The starting design is a helical, 77-residue minibinder that rests its first and third helices against 5-formyltetrahydrofolate cyclo-ligase from Sphingomonas. All structures and binding changes here are computational predictions, not experimental observations.

Target sequence: MAVPSPSPVADKQALRAAMRERRRAYAASLSHDTRLALEQALVETAAPLLLSARVVAGYQPMKDEMSVLPLLAAAEQRGLVTALPAFAARDARMSFRAGPPLDPGPWGILQPAPEAPTVAPDLVIVPLLAIDRRGNRIGMGKGHYDRALPGLREEGARLIGAGWAFQRVAEPIAADPWDVPLDGFLSPEGLEEFKR

Starting binder sequence: MDRKTLEKVIEFAFKIAEKYIDLPPEEQKKKRKEEFKKFYEEQVKDKGVPEEEAKKVIDKYRPQIQLVAQAQKAARR

Backbone model:
Amino acid sequence: MAVPSPSPVADKQALRAAMRERRRAYAASLSHDTRLALEQALVETAAPLLLSARVVAGYQPMKDEMSVLPLLAAAEQRGLVTALPAFAARDARMSFRAGPPLDPGPWGILQPAPEAPTVAPDLVIVPLLAIDRRGNRIGMGKGHYDRALPGLREEGARLIGAGWAFQRVAEPIAADPWDVPLDGFLSPEGLEEFKR
Amino acid sequence: MDRKTLEKVIEFAFKIAEKYIDLPPEEQKKKRKEEFKKFYEEQVKDKGVPEEEAKKVIDKYRPQIQLVAQAQKAARR
């Protein structure tokens, strides 16, 4: 009996395009109140993650992304340190800084100022377009997280993807040997942890 | 605009967005205009920065600023 093969490279590119479009359409369909309720539900489903964390890294959501900013605010109210991605330049490696996002970054996305402390998060919330049941993800294609995640894993960080519930896909996503699978997936519907 | 003044303008925008996040959108817009006028006259004008330049910065980053304000509102519950 054969195990199903991973999707080919062309299917991965097609999946990225389809998920980007689906995310855009989904976000556009949300009323303000529905979006707020989903953001609040995400905070509730994330509560177990915050119990053991000390430094939580999130991300600045793009227009269509599930926002994890309410999760970061809740973490701060619990006394946790929170952090956001920051880049010194377009070609620099991503770091995490603890501080308010007052600096226009290299792509015009606000990030913590250069004077803000660089920190080592023990919980990293990772943006994505799709994730499968093994924790393999499709990202935006820039590779910033791909380059950062191995070091974060080596230092013991929990790596949890976040997104809308539909971004958890049934079909396997092709993975290279050097890809770092995530430990779980967080959505407004729940927290799914993957076995390692 | 120097970086220190830019950060002050962005920080102002974050504070005002959080302060009025509970108002209807049209009321928020009205309050933002009133507060910006005072802030500009008191803290930015004497730095030699044109009023429109400061407005453009706030407008550019308003989507991100509003997302943060929404998050801070949710966390207060």
């Amino acid at each position: 009996m054969a195990v199903p093969s991973p999707s080919p490279v062309a299917d991965k590119q097609a999946l990225r395009a389809a998920m980007r479009e689906r995310r855009r359409a989904y976000a556009a369909s949300l009323s303000h109140d529905t979006r707020l309720a989903l953001e609040q539900a995400l905070v509730e489903t994330a509560a177990p993650l915050l119990l053991s964390a000390r430094v939580v890294a999130g991300y600045q959501p793009m227009k269509d992304e599930m926002s994890v900013l309410p999760l970061l605010a809740a973490a701060e109210q619990r006394g946790l340190v929170t952090a956001l991605p920051a880049f010194a330049a377009r070609d620099a490696r991503m770091s995490f800084r603890a501080g308010p996002p007052l600096d226009p970054g290299p792509w015009g996305i606000l990030q913590p100022a250069p004077e803000a402390p660089t920190v080592a998060p023990d919980l990293v919330i990772v943006p994505l377009l799709a994730i499968d049941r093994r924790g393999n993800r499709i990202g935006m294609g820039k590779g910033h997280y791909d380059r950062a995640l191995p070091g974060l894993r080596e230092e013991g960080a929990r790596l949890i993807g976040a997104g809308w519930a539909f971004q958890r896909v049934a079909e396997p996503i092709a993975a290279d040997p050097w890809d770092v699978p995530l430990d779980g997936f967080l959505s407004p519907e729940g927290l799914e942890e993957f076995k390692r | 605009m120097d970086r220190k003044t830019l950060e002050k303008v962005i920080e102002f925008a974050f504070k005002i967005a959080e302060k009025y996040i509970d108002l209807p959108p049209e009321e928020q817009k009205k309050k933002r205009k009133e507060e910006f006028k005072k802030f500009y006259e008191e803290q930015v004008k004497d730095k030699g920065v044109p009023e429109e330049e400061a407005k453009k910065v706030i407008d550019k980053y308003r989507p991100q600023i509003q997302l943060v304000a929404q998050a801070q509102k949710a966390a207060r519950r």

The binder's Leu6, Ile10, Glu11 and Phe14 in helix 1, with Tyr61 in helix 3, cover a hydrophobic target patch around Leu102, Pro104 and Leu110. Binder Gln64 hydrogen-bonds to the target backbone there, while Ala71 and Ala75 lie against a target helix. Each round alters the working design, the best binder so far.

Round 1 changes arginine 3 to histidine and tyrosine 61 to tryptophan. Arg3 grazes target Pro114 and Glu115; Tyr61 contacts target Pro104, Gly108 and Leu110. Predicted affinity decreases. The variant cannot be placed reliably, though tryptophan may be too bulky for this site.

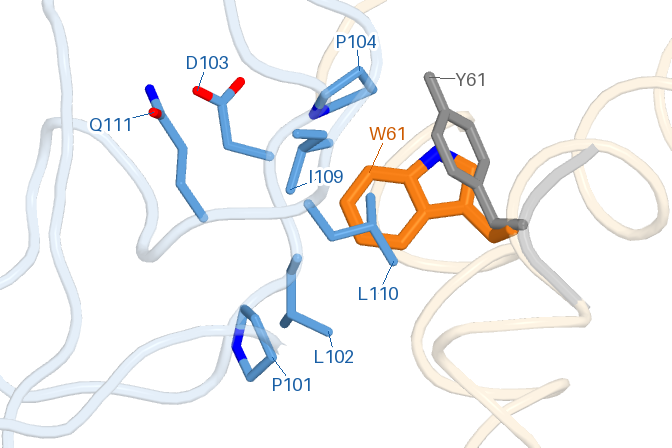
Tyrosine 61 (gray) to tryptophan (orange), overlaid on the earlier pose near target Pro104 and Leu110 (blue). Only one of the repeated predictions is pictured each time, with dashes for its possible hydrogen bonds; the text follows the consensus of the predictions, so the two can differ.

Round 2 takes arginine 3 to tyrosine and glutamate 11, which leans on target Leu102, to arginine. Computed binding goes down sharply. With the pose uncertain, contacts offer no explanation.

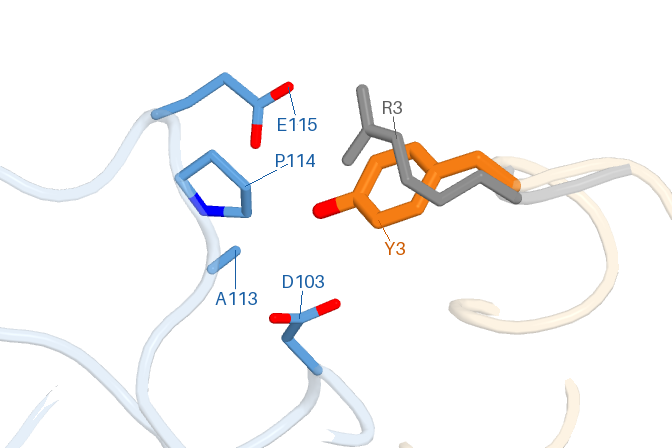
Arginine 3 to tyrosine, overlaid on the earlier pose near target Pro114 and Glu115.

Round 3 substitutes leucine 6 to lysine and isoleucine 10 to valine. Both original residues touch target Pro104, and Ile10 also reaches target Leu102 and Leu110. The calculation disfavors the pair. The binder shifts, leaving Lys6 brushing target Glu155 and Val10 without a stable partner, perhaps because less hydrophobic surface anchors helix 1.

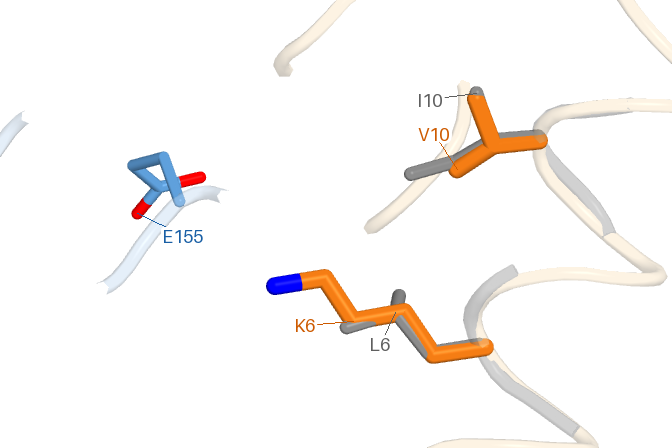
Isoleucine 10 to valine and leucine 6 to lysine, with target Glu155 and the old binder overlaid on the new pose.

Round 4 changes arginine 3 to glutamine and glutamate 7 to arginine. Arg3 makes only glancing contact, while Glu7 sits near the like-charged target Glu115. Predicted affinity increases greatly, and this becomes the working design. Gln3 hydrogen-bonds to target Asp103, and Arg7 forms salt bridges with target Asp103 and Glu115. Turning repulsion into attraction probably helps, although either substitution could contribute.

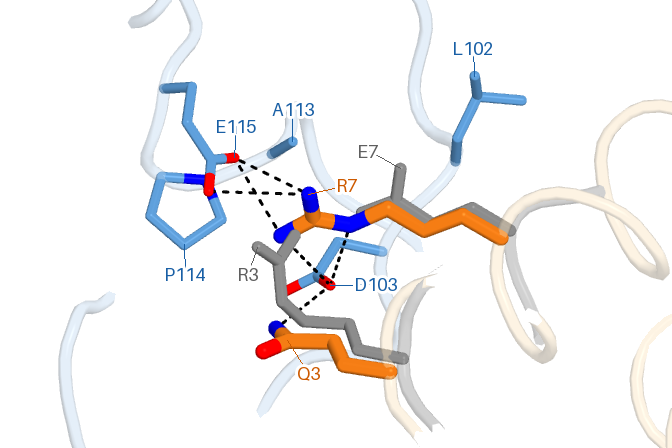
Glutamate 7 to arginine and arginine 3 to glutamine, beside target Asp103 and Glu115.

Round 5 tries glutamine 64 to phenylalanine and alanine 71 to leucine. Gln64 hydrogen-bonds to the backbone of target Gly108 and Leu110; Ala71 meets target Leu69 and Pro70. The pair is predicted to destabilize the complex severely. No dependable pose emerges, but phenylalanine cannot supply those hydrogen bonds, and leucine may crowd the target helix.

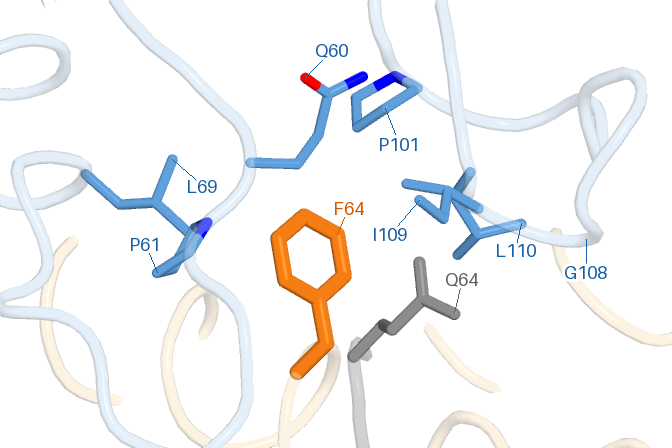
Glutamine 64 to phenylalanine, with target Gly108 and Leu110.

Round 6 takes arginine 7 to glutamine and tyrosine 61 to histidine, replacing the salt-bridging residue and a ring on the hydrophobic patch. Computed binding falls steeply. In an altered pose, Gln7 hydrogen-bonds to the backbone of target Leu102, and His61 meets target Pro100. Lost charge pairing and lost packing may both matter.

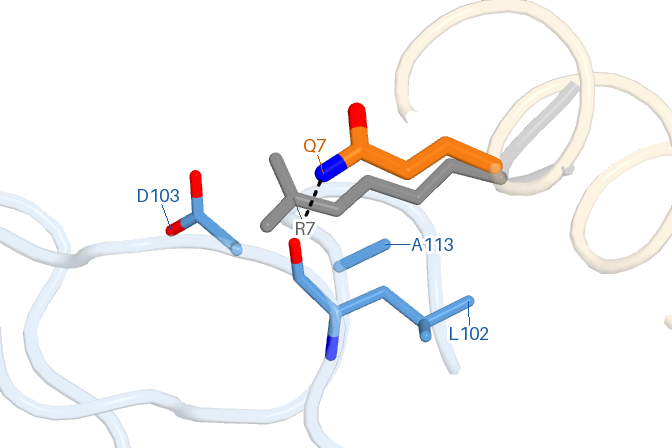
Arginine 7 to glutamine near target Leu102 and Ala113, with the old binder overlaid on the new pose.

Round 7 changes leucine 6 to phenylalanine and isoleucine 10 to aspartate, both at positions touching target Pro104. The calculation strongly disfavors this variant. Its placement is unresolved, but burying a carboxylate against the hydrophobic patch would likely be costly.

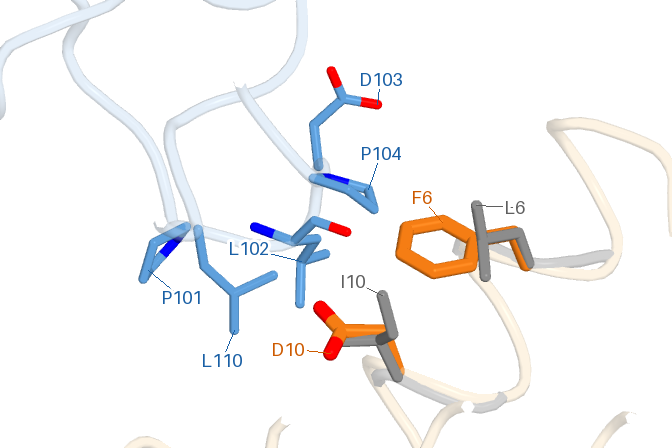
Isoleucine 10 to aspartate and leucine 6 to phenylalanine, overlaid on the earlier pose near target Leu102 and Pro104.

Round 8 substitutes leucine 6 to glutamate and arginine 77 to glutamate. Leu6 rests on target Pro104, and Arg77 skims target Gln40. Computed binding goes up, and both substitutions are kept. Glu6 still contacts that proline, while Glu77 has no lasting partner. Contacts do not explain the gain.

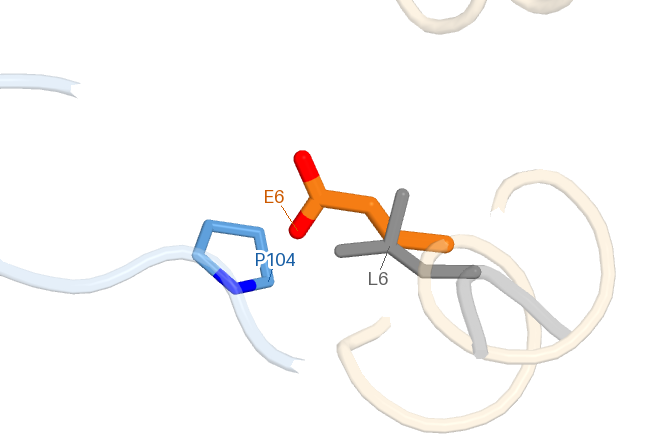
Leucine 6 to glutamate, beside target Pro104.

Round 9 takes leucine 67 to methionine and glutamine 72 to phenylalanine. Leu67 grazes target Pro61 and Leu69, and Gln72 grazes target Ala73. Predicted affinity decreases. Both replacements engage those neighbors more closely, and contacts form elsewhere, but Glu6 leaves target Pro104 and Gln64 loses its hydrogen bond to target Gly108. These losses may outweigh the added packing.

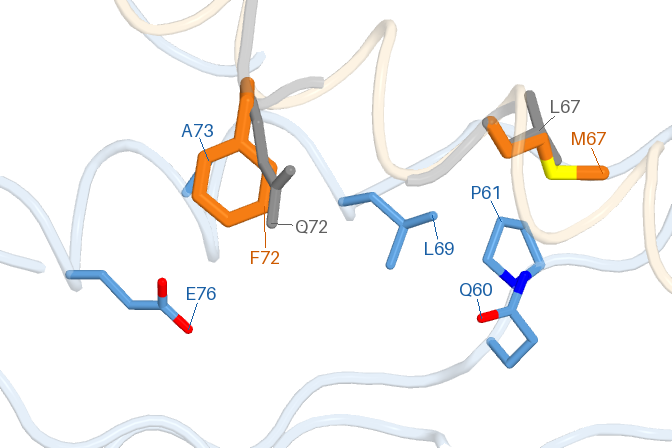
Leucine 67 to methionine and glutamine 72 to phenylalanine, with target Pro61, Leu69 and Ala73.

Round 10 pairs leucine 67 to isoleucine with alanine 75 to isoleucine. Ala75 lies against target Ala73 and Gln77. Computed binding drops markedly. Ile75 keeps those partners and Ile67 meets target Leu69, but Glu6 loses target Pro104. The branched side chains may nudge the binder out of register.

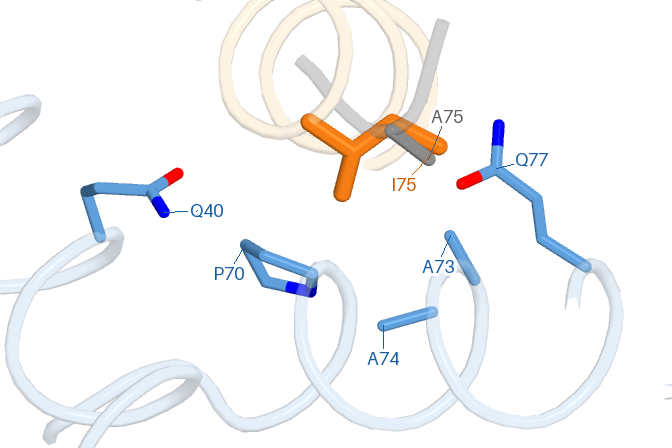
Alanine 75 to isoleucine, facing target Ala73 and Gln77.

Round 11 changes isoleucine 10, on the hydrophobic patch, to tryptophan and glutamine 72, near target Ala73, to valine. Predicted affinity is essentially unchanged, so the working design stays. The binder repositions, with Trp10 on target Pro100, Glu115 and Ala116, and Val72 on target Pro117. The new contacts may offset those lost.

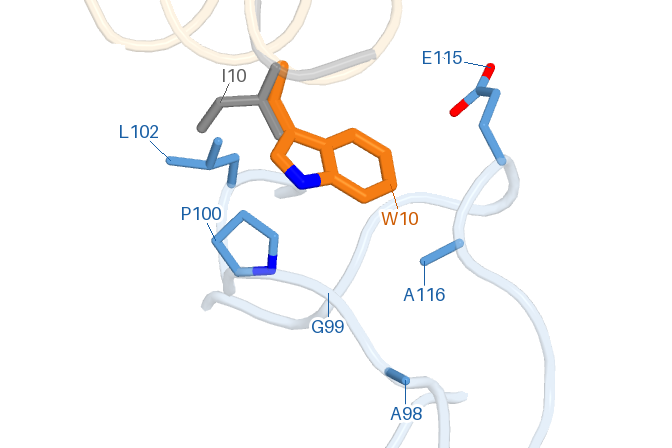
Isoleucine 10 to tryptophan near target Pro100 and Glu115, with the old binder overlaid on the new pose.

Round 12 tries glutamine 64 to valine and glutamine 70 to glycine. Gln64 bonds to the target backbone, and Gln70 touches target Leu36. The pair is heavily disfavored by the calculation. The pose is uncertain, but valine's side chain cannot hydrogen-bond, and glycine may loosen helix 3.

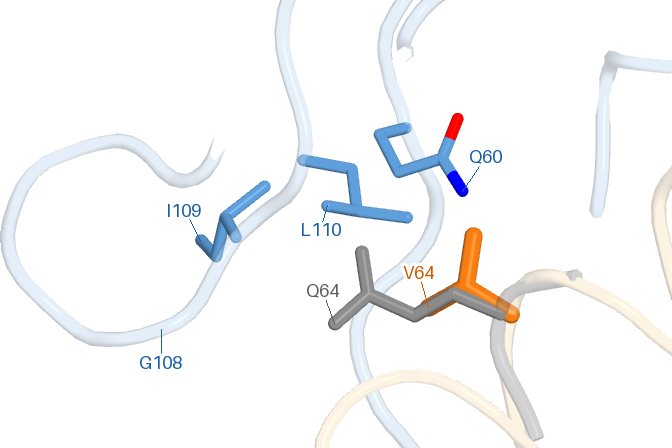
Glutamine 64 to valine, overlaid on the earlier pose near target Gly108 and Leu110.

Round 13 takes arginine 7, paired with target Asp103 and Glu115, to aspartate and the lightly engaged leucine 67 to isoleucine. Predicted affinity decreases sharply. No clear placement results; aspartate would presumably repel both target carboxylates.

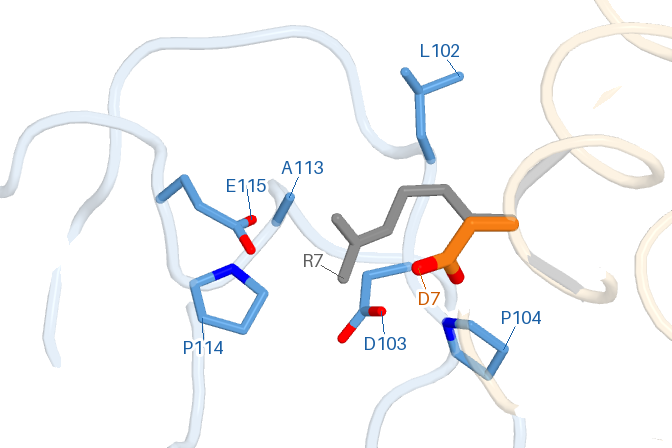
Arginine 7 to aspartate, overlaid on the earlier pose near target Asp103 and Glu115.

Round 14 changes glutamate 6 to lysine and arginine 7 to lysine. Glu6 touches target Pro104, while Arg7 spans the acidic pair. Computed binding goes down. Lys6 retains the proline contact, but Lys7 bridges only to target Glu115, and Ile10 loses target Leu102. Arginine's broader charged group seems better suited to reaching both acids.

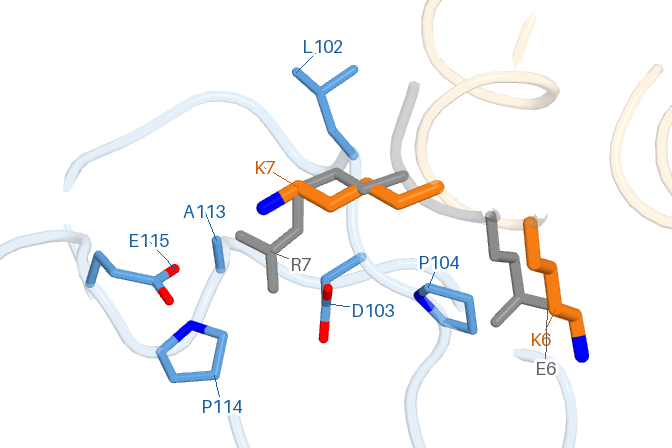
Arginine 7 to lysine and glutamate 6 to lysine, with target Asp103, Pro104 and Glu115.

Round 15 substitutes leucine 67 to asparagine and glutamine 72 to lysine, at positions skimming target Pro61, Leu69 and Ala73. The pair is predicted to stabilize the complex and joins the working design. Contacts remain faint and leave the improvement unexplained.

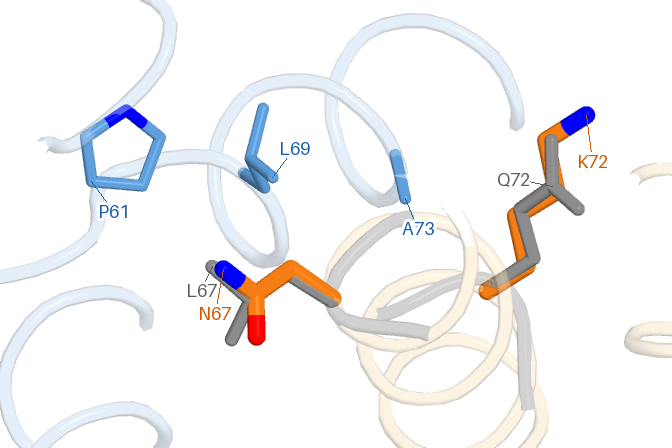
Leucine 67 to asparagine and glutamine 72 to lysine, near target Pro61, Leu69 and Ala73.

Round 16 takes isoleucine 10 to methionine and arginine 76 to asparagine. Ile10 sits on the hydrophobic patch, and Arg76 brushes target Gln77. Computed binding falls substantially. The pose changes, with Met10 on target Pro100 and Asn76 making no consistent contact. Flexible methionine may anchor helix 1 less well.

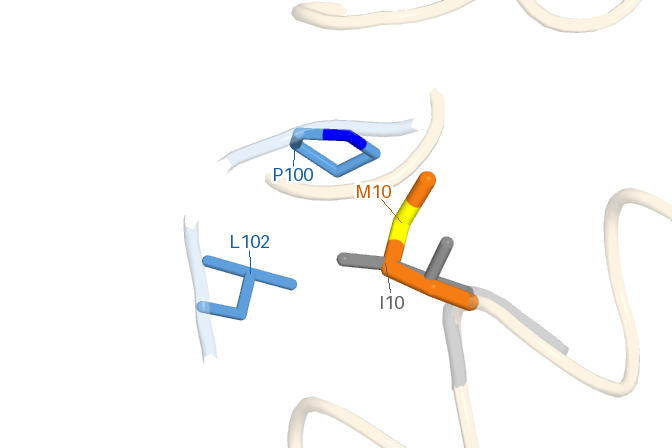
Isoleucine 10 to methionine near target Pro100 and Leu102, with the old binder overlaid on the new pose.

Round 17 changes glutamine 64 to serine and alanine 75 to leucine. Gln64 now hydrogen-bonds to target Gln60 as well as the backbone; Ala75 touches target Ala73. Predicted affinity decreases greatly. Ser64 makes none of those bonds, probably being too short, and Leu75's wider contact with target Ala73, Ala74 and Gln77 does not compensate.

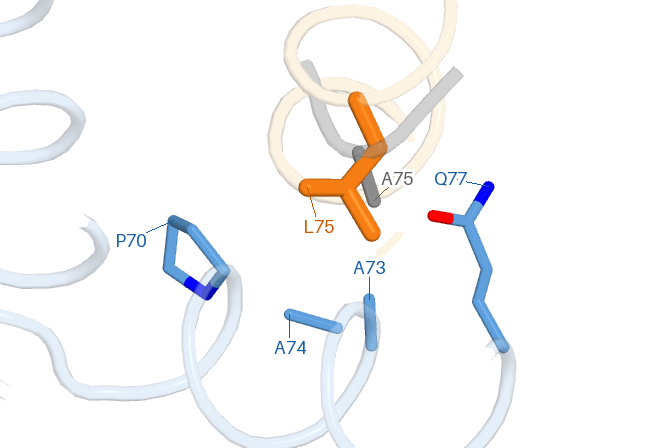
Alanine 75 to leucine, facing target Ala73, Ala74 and Gln77.

Round 18 takes isoleucine 65 to phenylalanine and glutamate 77 back to arginine. Ile65 grazes target Leu110, and Glu77 has no regular partner. The calculation favors the pair, and both are kept. Neither residue gains contact, but binder Gln70 and Ala74 now meet target Glu39, and binder Lys73 meets target Leu36, suggesting an indirect adjustment of helix 3.

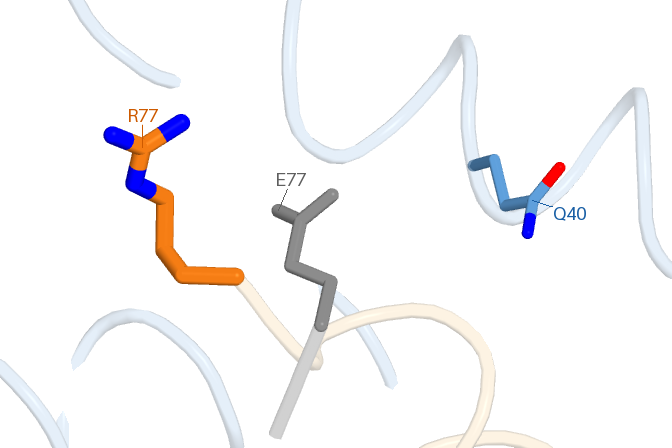
Glutamate 77 to arginine, with target Gln40.

This variant is the best overall, with predicted affinity far above the start. It differs by Gln3, Glu6, Arg7, Phe65, Asn67 and Lys72.

Final binder sequence: MDQKTERKVIEFAFKIAEKYIDLPPEEQKKKRKEEFKKFYEEQVKDKGVPEEEAKKVIDKYRPQFQNVAQAKKAARR

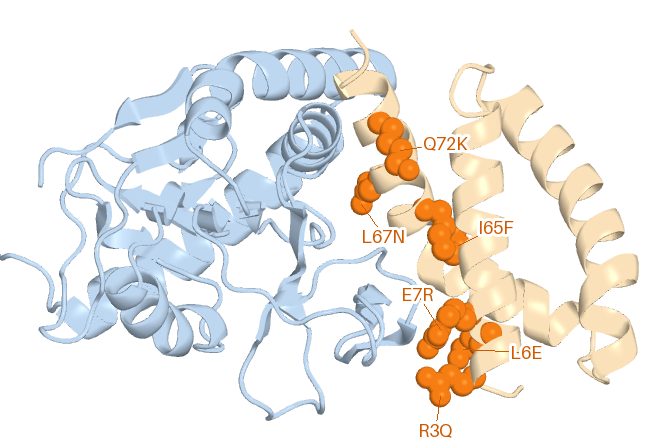
The final complex, with the target pale blue, the binder pale orange and side chains that differ from the start as orange spheres.

Against this target, the predictions favor a binder that covers target Leu102, Pro104 and Leu110 with isoleucine at position 10 and aromatic rings at 14 and 61. They favor arginine at 7 to span target Asp103 and Glu115, supported by a hydrogen-bonding glutamine at 3, and glutamine at 64 to reach the target backbone. Small side chains appear to suit binder positions 71 and 75, and polar ones 67 and 72.

Because substitutions come in pairs, these individual preferences are inferences. The calculations argue against negative charge at 7 or 10, removing the hydrogen bonds at 64, and adding hydrophobic bulk against the target helix around Ala73, where extra contact can accompany weaker predicted binding.